Designing an antibody against ribosomal protein L30

The target is 50S ribosomal protein L30, a component of the large ribosomal subunit, from a Candidatus Rokubacteria bacterium. The site spans a helical surface, an adjoining strand and a nearby loop.

Target sequence: MPSAASSGCKGRTTRDGSRPRVTGRRPPVAKSLKITLVKSIIGMSPTQEATVKALGLRHIRQTVEHDDTPTIRGMIATVPFCLQVETAK

Starting antibody Fv: VH: QVQLQQSGPRLVRPSQTLSLTCAISGDSIESILVFWSWIRQSPSRGLEWLGRTLYLSRWYNKYAVSVESRITVNPDTSRNQFTLQLNSVTPEDTALYYCARASNDPDGFNAFRYWGQGTLVTVSS VL: QSALTQPASVSGSPGQSITISCTGTSSNIGFMDGLHWYQQHPDKAPKVLLYEVSKRPSGVSSRFSGSKSGNTASLTISGLQAEDQADYHCQSPTSDNTFVFGGGTKLTVL

In silico complex, binder last:
């Protein structure tokens, strides 16, 4: 069963500081998301382009890794056509 | 080998709610960034995408403008299926209804590669 | 208004080439290179024929090719064969995170 899910570009979609000063534990997730830009962002809305840049993606086929958080997943939902996403299981 | 199996009634009276179910095998409805969609086909309008549900941190739904006031697509994670509800149907909603899956993974091509068998729904008195 | 426009029917003789057009707007076909083509034989679900304008899945003949210019995409079938007689549908994502299909084209092989 493929665990990687992604969908086309849209028209188109950071970390808590160091733990020591806030909670000392990152309870939300131990796993990460590998996010690959698979479509050009040219022609997208400024908001969608900003979302892709905020994910750290600049080039087609570039892959970045982020903590699996509601914030990161919400950003993915803004630009679902352009991304492939894999979980670390 | 993803397979989609549809079920639901074939005759619905005007003003009632059309309700169809799509059961998924070979994949999880909670697969990330998969467009679990409903598409219908009629001679007068051809294929018409109606809406989808999409799992990320939560369920994200999108619907075609033509039906958005009347449609709901609901996931059912315990049964690994998703449903279509279309309210206040008229004879113009008579069509062959498909569920379908699209994703951006290498196998998916960002296209609807997997389709249910289709359910012909007639809306008539 | 997001619907993609295709000719209702086209015909051709075996061995000929035919082209089916699909016209939309800047918010769908012009939005990104995500246009797909489906072939549908009678009583069957549509099958992906071409994806992302011009890419061909494994098992699809090289006689099928696609292109896009602006808001118009084209499917070309060269060396027309009897089994190509089917309905052909184009489909595109939109800038609003939805999908739209064309009205469909019935191809008759004479």
């Amino acid at each position: 069963m493929p665990s990687a899910a992604s969908s086309g570009c849209k028209g188109r979609t950071t970390r808590d500081g160091s733990r020591p000063r806030v909670t000392g534990r990152r309870p939300p997730v131990a796993k990460s998301l590998k996010i690959t830009l698979v479509k050009s962002i040219i022609g997208m809305s400024p908001t969608q382009e900003a979302t892709v840049k905020a994910l750290g993606l600049r080039h087609i086929r570039q892959t970045v890794e982020h903590d699996d958080t509601p914030t990161i997943r919400g950003m993915i939902a803004t630009v679902p056509f352009c991304l492939q996403v894999e979980t670390a299981k | 080998q993803v397979q989609l199996q549809q079920s639901g009634p074939r005759l619905v009276r005007p003003s009632q709610t059309l309700s169809l179910t799509c059961a998924i095998s070979g994949d999880s409805i909670e697969s990330i960034l998969v467009f679990w969609s409903w598409i219908r086909q009629s001679p007068s309008r051809g294929l018409e995408w109606l809406g989808r549900t999409l799992y990320l941190s939560r369920w994200y739904n999108k619907y075609a403008v033509s039906v958005e006031s009347r449609i709901t697509v609901n996931p059912d994670t315990s049964r690994n299926q998703f449903t279509l509800q279309l309210n206040s149907v008229t004879p113009e909603d008579t069509a062959l209804y498909y569920c379908a899956r699209a994703s951006n993974d290498p196998d998916g091509f960002n296209a609807f590669r997997y389709w249910g068998q289709g359910t012909l729904v007639t809306v008539s008195s | 208004q997001s619907a993609l426009t295709q000719p209702a029917s086209v015909s051709g003789s075996p061995g000929q080439s035919i082209t089916i057009s699909c016209t939309g707007t800047s918010s769908n076909i012009g939005f990104m290179d995500g246009l797909h083509w489906y072939q549908q034989h009678p009583d069957k679900a549509p099958k992906v024929l071409l994806y992302e304008v011009s890419k061909r899945p494994s098992g699809v003949s090289s006689r099928f090719s696609g292109s896009k210019s602006g808001n118009t995409a084209s499917l070309t079938i060269s060396g027309l064969q009897a089994e190509d007689q089917a309905d052909y549908h184009c489909q595109s994502p939109t800038s609003d995170n939805t999908f739209v299909f064309g009205g469909g084209t019935k191809l008759t092989v004479l």

Every structure and outcome here is computed, and none is measured. Numbering runs sequentially along each chain, with antibody residues marked heavy or light. Each variant is built on the current lead, initially the starting design, and compared with it.

With light Met32Val, is predicted binding tightened or loosened? Seemingly neither. Methionine lies against target Lys39 and Phe81, while the shorter valine reaches only Lys39. The pose shifts and heavy Leu33 picks up target Val85, which may offset the loss. The swap is not kept.

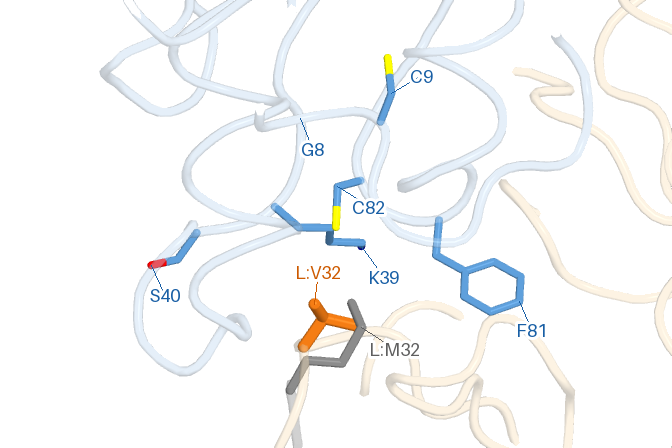
Light Met32Val near target Lys39 and Phe81, with the old side chain gray, the new one orange and target residues blue. These views use one predicted model apiece and draw its polar contacts as dashes; the text follows the consensus of the predictions, so the two can differ.

Would the heavy Asn104Thr variant bind better or worse than the current lead? Worse, by prediction. This CDR-H3 asparagine hydrogen-bonds to the backbone of target Pro80, Phe81 and Leu83, and with threonine the antibody cannot be placed reliably. A shorter, branched side chain probably cannot reproduce the amide's bonds, and asparagine stays.

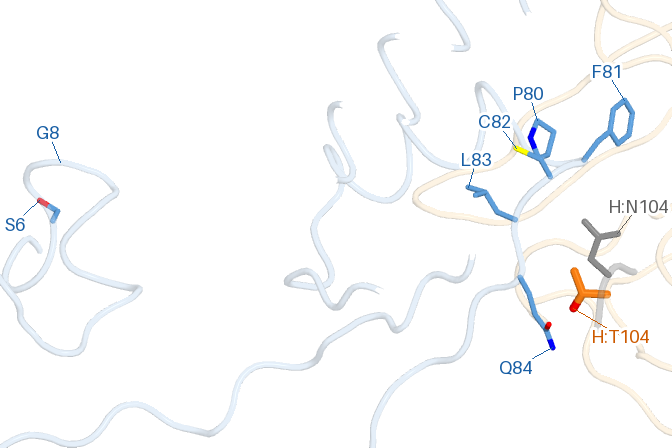
Heavy Asn104Thr beside target Pro80, Phe81 and Leu83.

Is it true that heavy Ser57Gly would leave binding unaffected? No, predicted binding rises. The CDR-H2 serine rests against target Arg73, which glycine only grazes. Less contact does not itself explain a gain, though glycine's backbone freedom may let the loop settle more comfortably. This variant becomes the current lead.

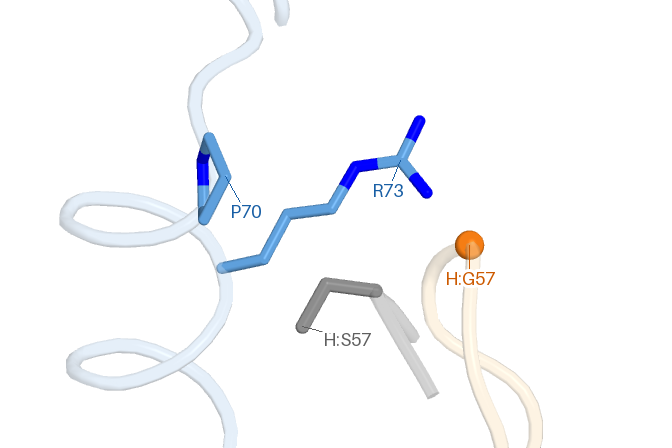
Heavy Ser57Gly near target Pro70 and Arg73.

Is the light Phe31Thr variant a poorer binder than the current lead? Yes, it is predicted to be far poorer. The CDR-L1 ring sits against target Met44 and Gln48, and the variant yields no trustworthy pose. Small, polar threonine probably cannot cover that patch, so phenylalanine remains.

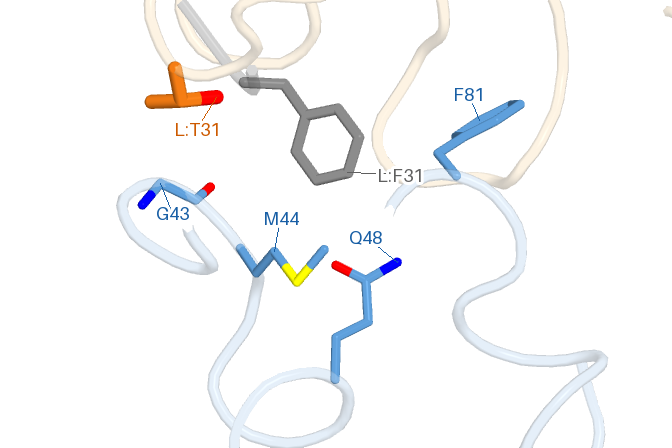
Light Phe31Thr laid onto the earlier pose, with target Gly43, Met44 and Gln48.

Is light Thr98Ile likely to harm binding? No, it is predicted to be neutral. Both side chains at this CDR-L3 position merely brush target Phe81, so the added hydrophobic surface seems to have little to meet. The current lead stands.

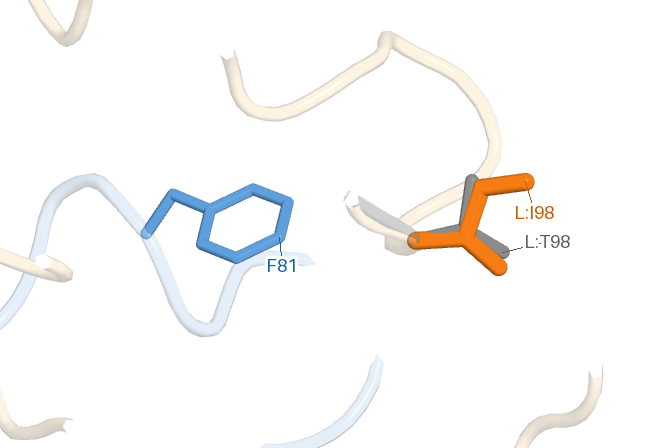
Light Thr98Ile near target Phe81, with the old binder laid onto the new pose.

Does light Phe99Trp tighten or loosen modelled binding? It loosens it greatly, by the look of it. The CDR-L3 phenylalanine meets the ring of target Phe81, and with tryptophan the pose becomes uncertain. The larger ring may fit badly among its present neighbours, and the variant is dropped.

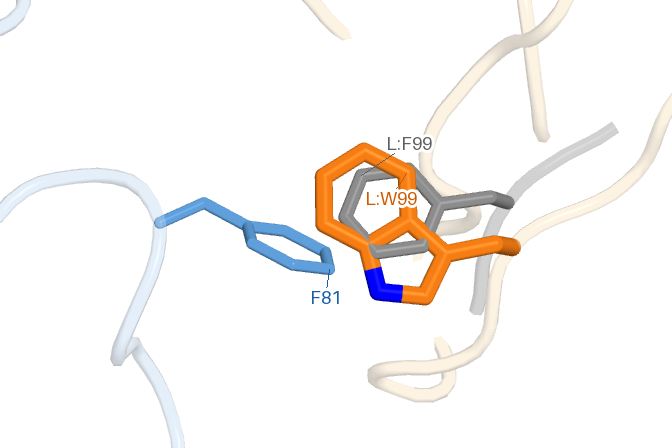
Light Phe99Trp beside target Phe81.

Would a variant with heavy Arg58Lys, heavy Phe109Tyr and light Phe99Val bind better or worse? It is expected to bind worse. Before the swaps, heavy Arg58 in CDR-H2 skims target Arg73, heavy Phe109 in CDR-H3 covers target Val38 and Lys39, and light Phe99 meets target Phe81. None of the replacements holds a steady contact, and light Asn97 moves from target Pro80 to Phe81. Losing two aromatic contacts is a plausible cause, but no single swap can be blamed. All three are discarded.

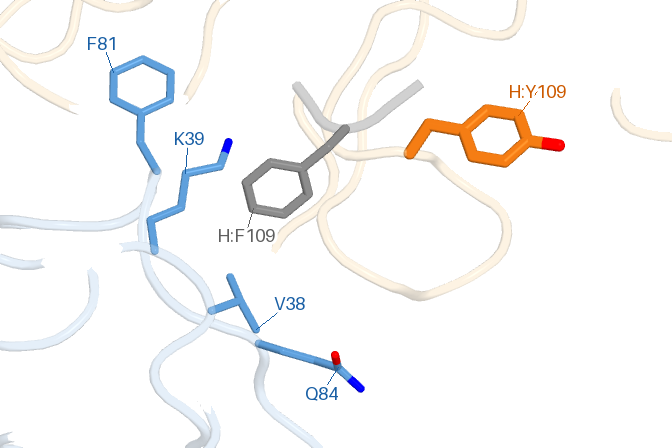
Heavy Phe109Tyr near target Val38, Lys39 and Gln84.

Would heavy Gly57Gln with heavy Tyr60Thr leave binding unaffected? No, predicted binding drops sharply. In CDR-H2, the glycine lies at the edge of target Arg73 and the tyrosine leans on target Ala77, whereas the variant has no dependable pose. Lost flexibility, lost ring packing or both could be responsible. Neither swap is kept.

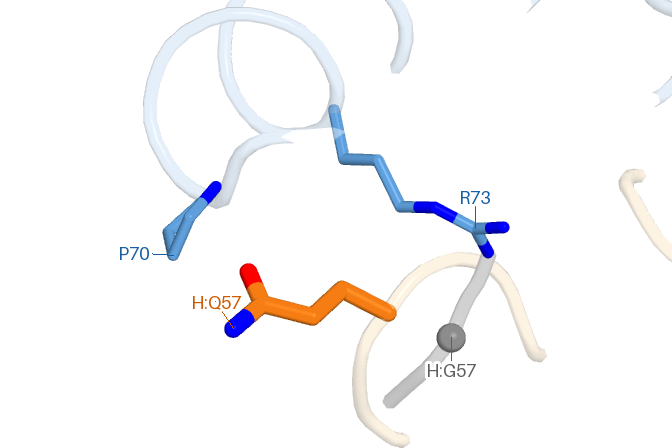
Heavy Gly57Gln near target Pro70 and Arg73.

Is a variant combining light Gly34Leu, Thr98Ile and Phe99Trp a poorer binder? No, it is predicted to be a better one. In CDR-L1, leucine packs against target Lys39, which glycine hardly reached, and lysine's long hydrocarbon stem suits such a partner. Light Ile98 stays marginal to target Phe81, while light Trp99 takes over the contact with that ring.

Alone, light Thr98Ile is neutral and light Phe99Trp very damaging in the predictions, so the tryptophan's effect appears to depend on its company. The leucine is not tested alone, and the credit belongs to the combination. All three swaps enter the current lead.

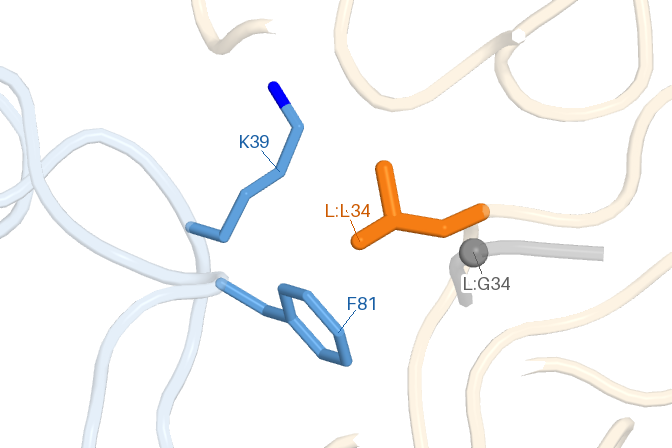
Light Gly34Leu with target Lys39 and Phe81.

Are heavy Asp105Ser and Pro106Ser together likely to harm binding? No, the prediction is a benefit. Both CDR-H3 positions make only glancing contact with target Gln84, before and after, so contacts do not explain the gain. Removing a charge and a rigid proline may ease the loop beside heavy Asn104. Both serines are carried forward.

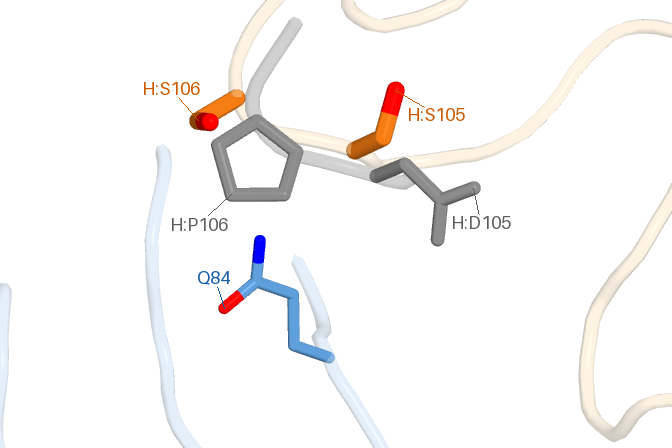
Heavy Asp105Ser and Pro106Ser near target Gln84.

With heavy Ile29Val, is computed binding tightened or loosened? Seemingly neither. This CDR-H1 position has no lasting contact with the target in either form, and valine is just one carbon smaller. The current lead keeps isoleucine.

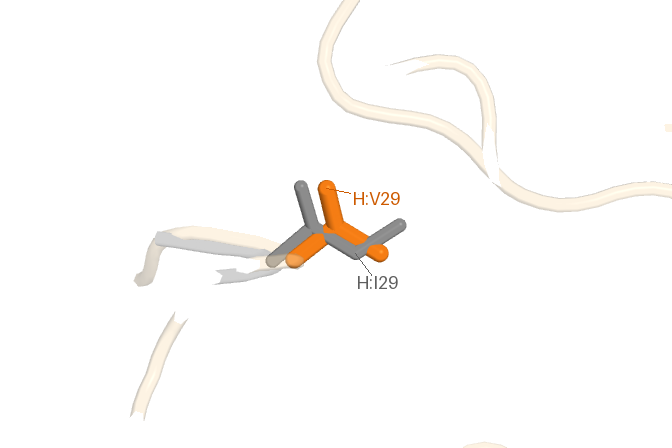
Heavy Ile29Val, with no target residue close enough to draw.

Would a variant with heavy Leu56Asp, light Met32Tyr and light Glu52Trp bind better or worse? Far worse, as modelled, and in a different pose. Heavy position 56 in CDR-H2 leaves target Arg73, Ile76 and Ala77 to hydrogen-bond with Ser45 and Thr47. Light Tyr32 holds target Phe81 and bonds to its backbone, but gives up methionine's contacts with Lys39, Met44 and Cys82. Light position 52 in CDR-L2 loses its salt bridge to target Lys39 and lands on Arg73 and Ile76. Adding charge at a hydrophobic patch while removing a charge pair probably undermines the original arrangement. The variant is set aside.

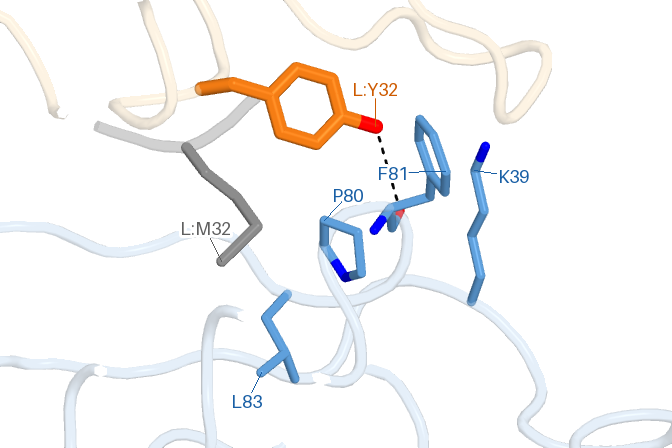
Light Met32Tyr near target Lys39, Pro80 and Phe81, with the old binder laid onto the new pose.

Is it true that heavy Ile32Leu would leave binding unaffected? Yes, predicted binding is essentially unchanged. This CDR-H1 residue trades contact with target Val85 for neighbouring Glu86, apparently an even exchange. Isoleucine stays.

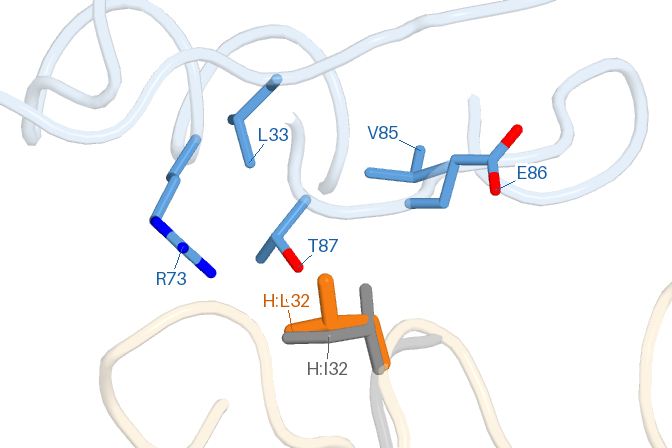
Heavy Ile32Leu beside target Val85, Glu86 and Thr87.

Is the heavy Trp59Pro variant a poorer binder than the current lead? No, it is modelled as a better one. Neither residue at this CDR-H2 position steadily touches the target, but other contacts change. Heavy Leu33 gains target Ile76 and Gln84, and heavy Leu54 gains target Ala77. Meanwhile heavy Leu56 loses its backbone hydrogen bond to target Arg73, and light Met32 loses target Met44. Proline may reshape the loop in a way that improves hydrophobic packing overall. It joins the current lead.

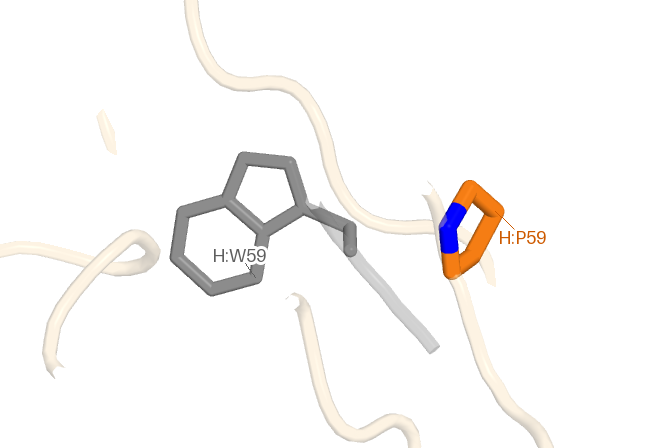
Heavy Trp59Pro, with no target residue near enough to show.

Are heavy Phe35Tyr and light Ile98Met likely to harm binding? No, the pair is expected to be neutral. The CDR-H1 tyrosine preserves the ring's contacts with target Pro80 and Phe81 and adds a hydrogen bond to the Pro80 backbone. Methionine, like isoleucine, scarcely reaches target Phe81. The new bond may only repay the cost of taking a hydroxyl out of water. Neither swap is adopted.

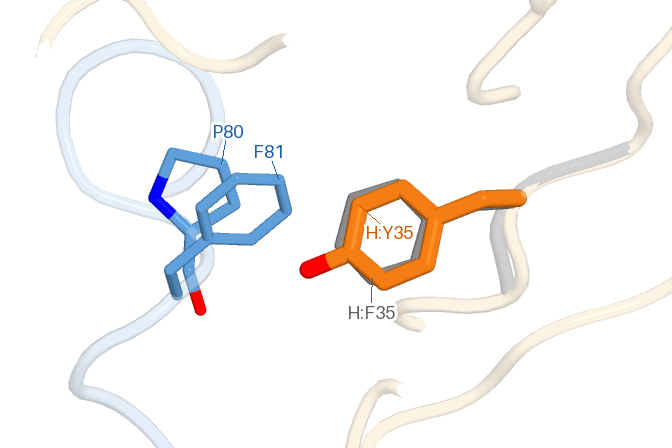
Heavy Phe35Tyr beside target Pro80 and Phe81.

With light Glu52Trp alone, is predicted binding tightened or loosened? Greatly loosened, it appears. Tryptophan lies against target Val38 and Lys39 but cannot form glutamate's salt bridge to that lysine. Heavy Phe109 also loses target Lys39, and heavy Leu33 and Asn104 lose their links to target Gln84. Bulk seems a poor substitute for the matching charge, and glutamate stays.

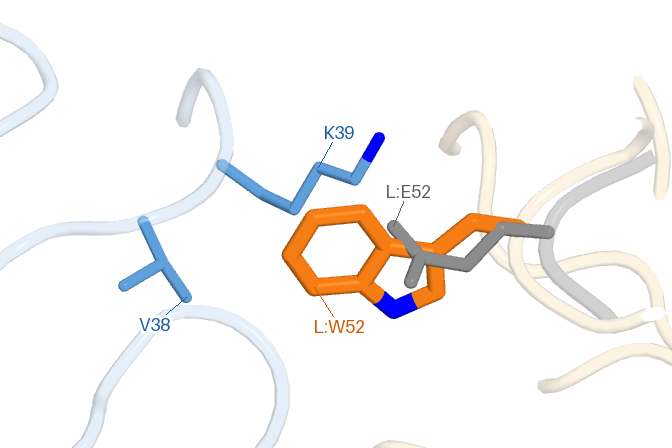
Light Glu52Trp with target Val38 and Lys39.

Would a variant with heavy Leu56Tyr and Phe109Arg bind better or worse? Far worse, according to the prediction. Tyrosine retains target Arg73 and Ile76 but loses Ala77. Arginine only grazes target Val38, where phenylalanine covered Val38, Lys39 and Gln84. Heavy Asn104 also loses its bond to the target Pro80 backbone. A positive charge beside target Lys39 may be unfavorable, though the two swaps cannot be separated. Both are rejected.

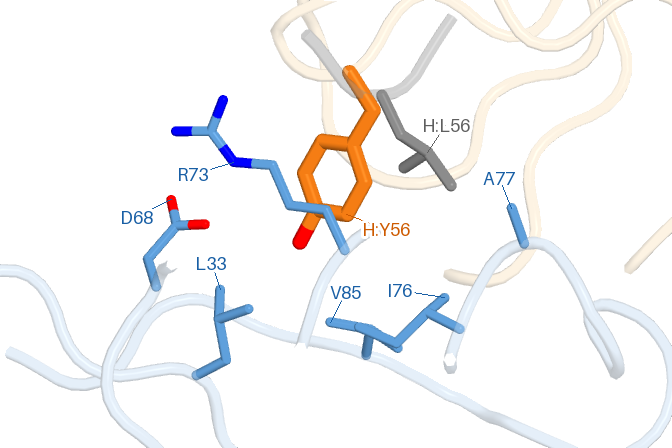
Heavy Leu56Tyr near target Arg73, Ile76 and Ala77.

The best design overall carries heavy Ser57Gly, Trp59Pro, Asp105Ser and Pro106Ser with light Gly34Leu, Thr98Ile and Phe99Trp. It is predicted to bind far better than the start, through a confidently modelled interface.

Final sequences: VH: QVQLQQSGPRLVRPSQTLSLTCAISGDSIESILVFWSWIRQSPSRGLEWLGRTLYLGRPYNKYAVSVESRITVNPDTSRNQFTLQLNSVTPEDTALYYCARASNSSDGFNAFRYWGQGTLVTVSS VL: QSALTQPASVSGSPGQSITISCTGTSSNIGFMDLLHWYQQHPDKAPKVLLYEVSKRPSGVSSRFSGSKSGNTASLTISGLQAEDQADYHCQSPTSDNIWVFGGGTKLTVL

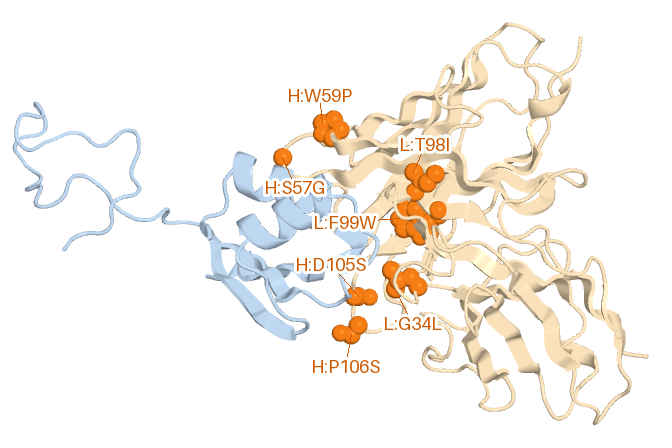
The final complex, with the target pale blue, the antibody pale orange and side chains that differ from the start as orange spheres.

What does this target want from a binder? The predictions favor a hydrophobic surround for target Pro80 and Phe81, supplied by heavy Leu33, light Met32 and aromatic rings at heavy 35 and light 99. They favor asparagine at heavy 104 to bond with the adjacent backbone. Target Lys39 is best met by glutamate at light 52, with nonpolar packing from heavy Phe109 and light Leu34. Heavy Leu54, Leu56 and Tyr60 cover the helix around target Ala77, and light Phe31 covers the loop at target Met44.

The predictions also reward residues with little direct contact: glycine at heavy 57, proline at heavy 59 and the serine pair at heavy 105 and 106. They argue against threonine at heavy 104 or light 31, breaking the salt bridge, and introducing light Trp99 on its own. Charged residues at heavy 56 and 109 look risky too, although that evidence comes only from combined swaps.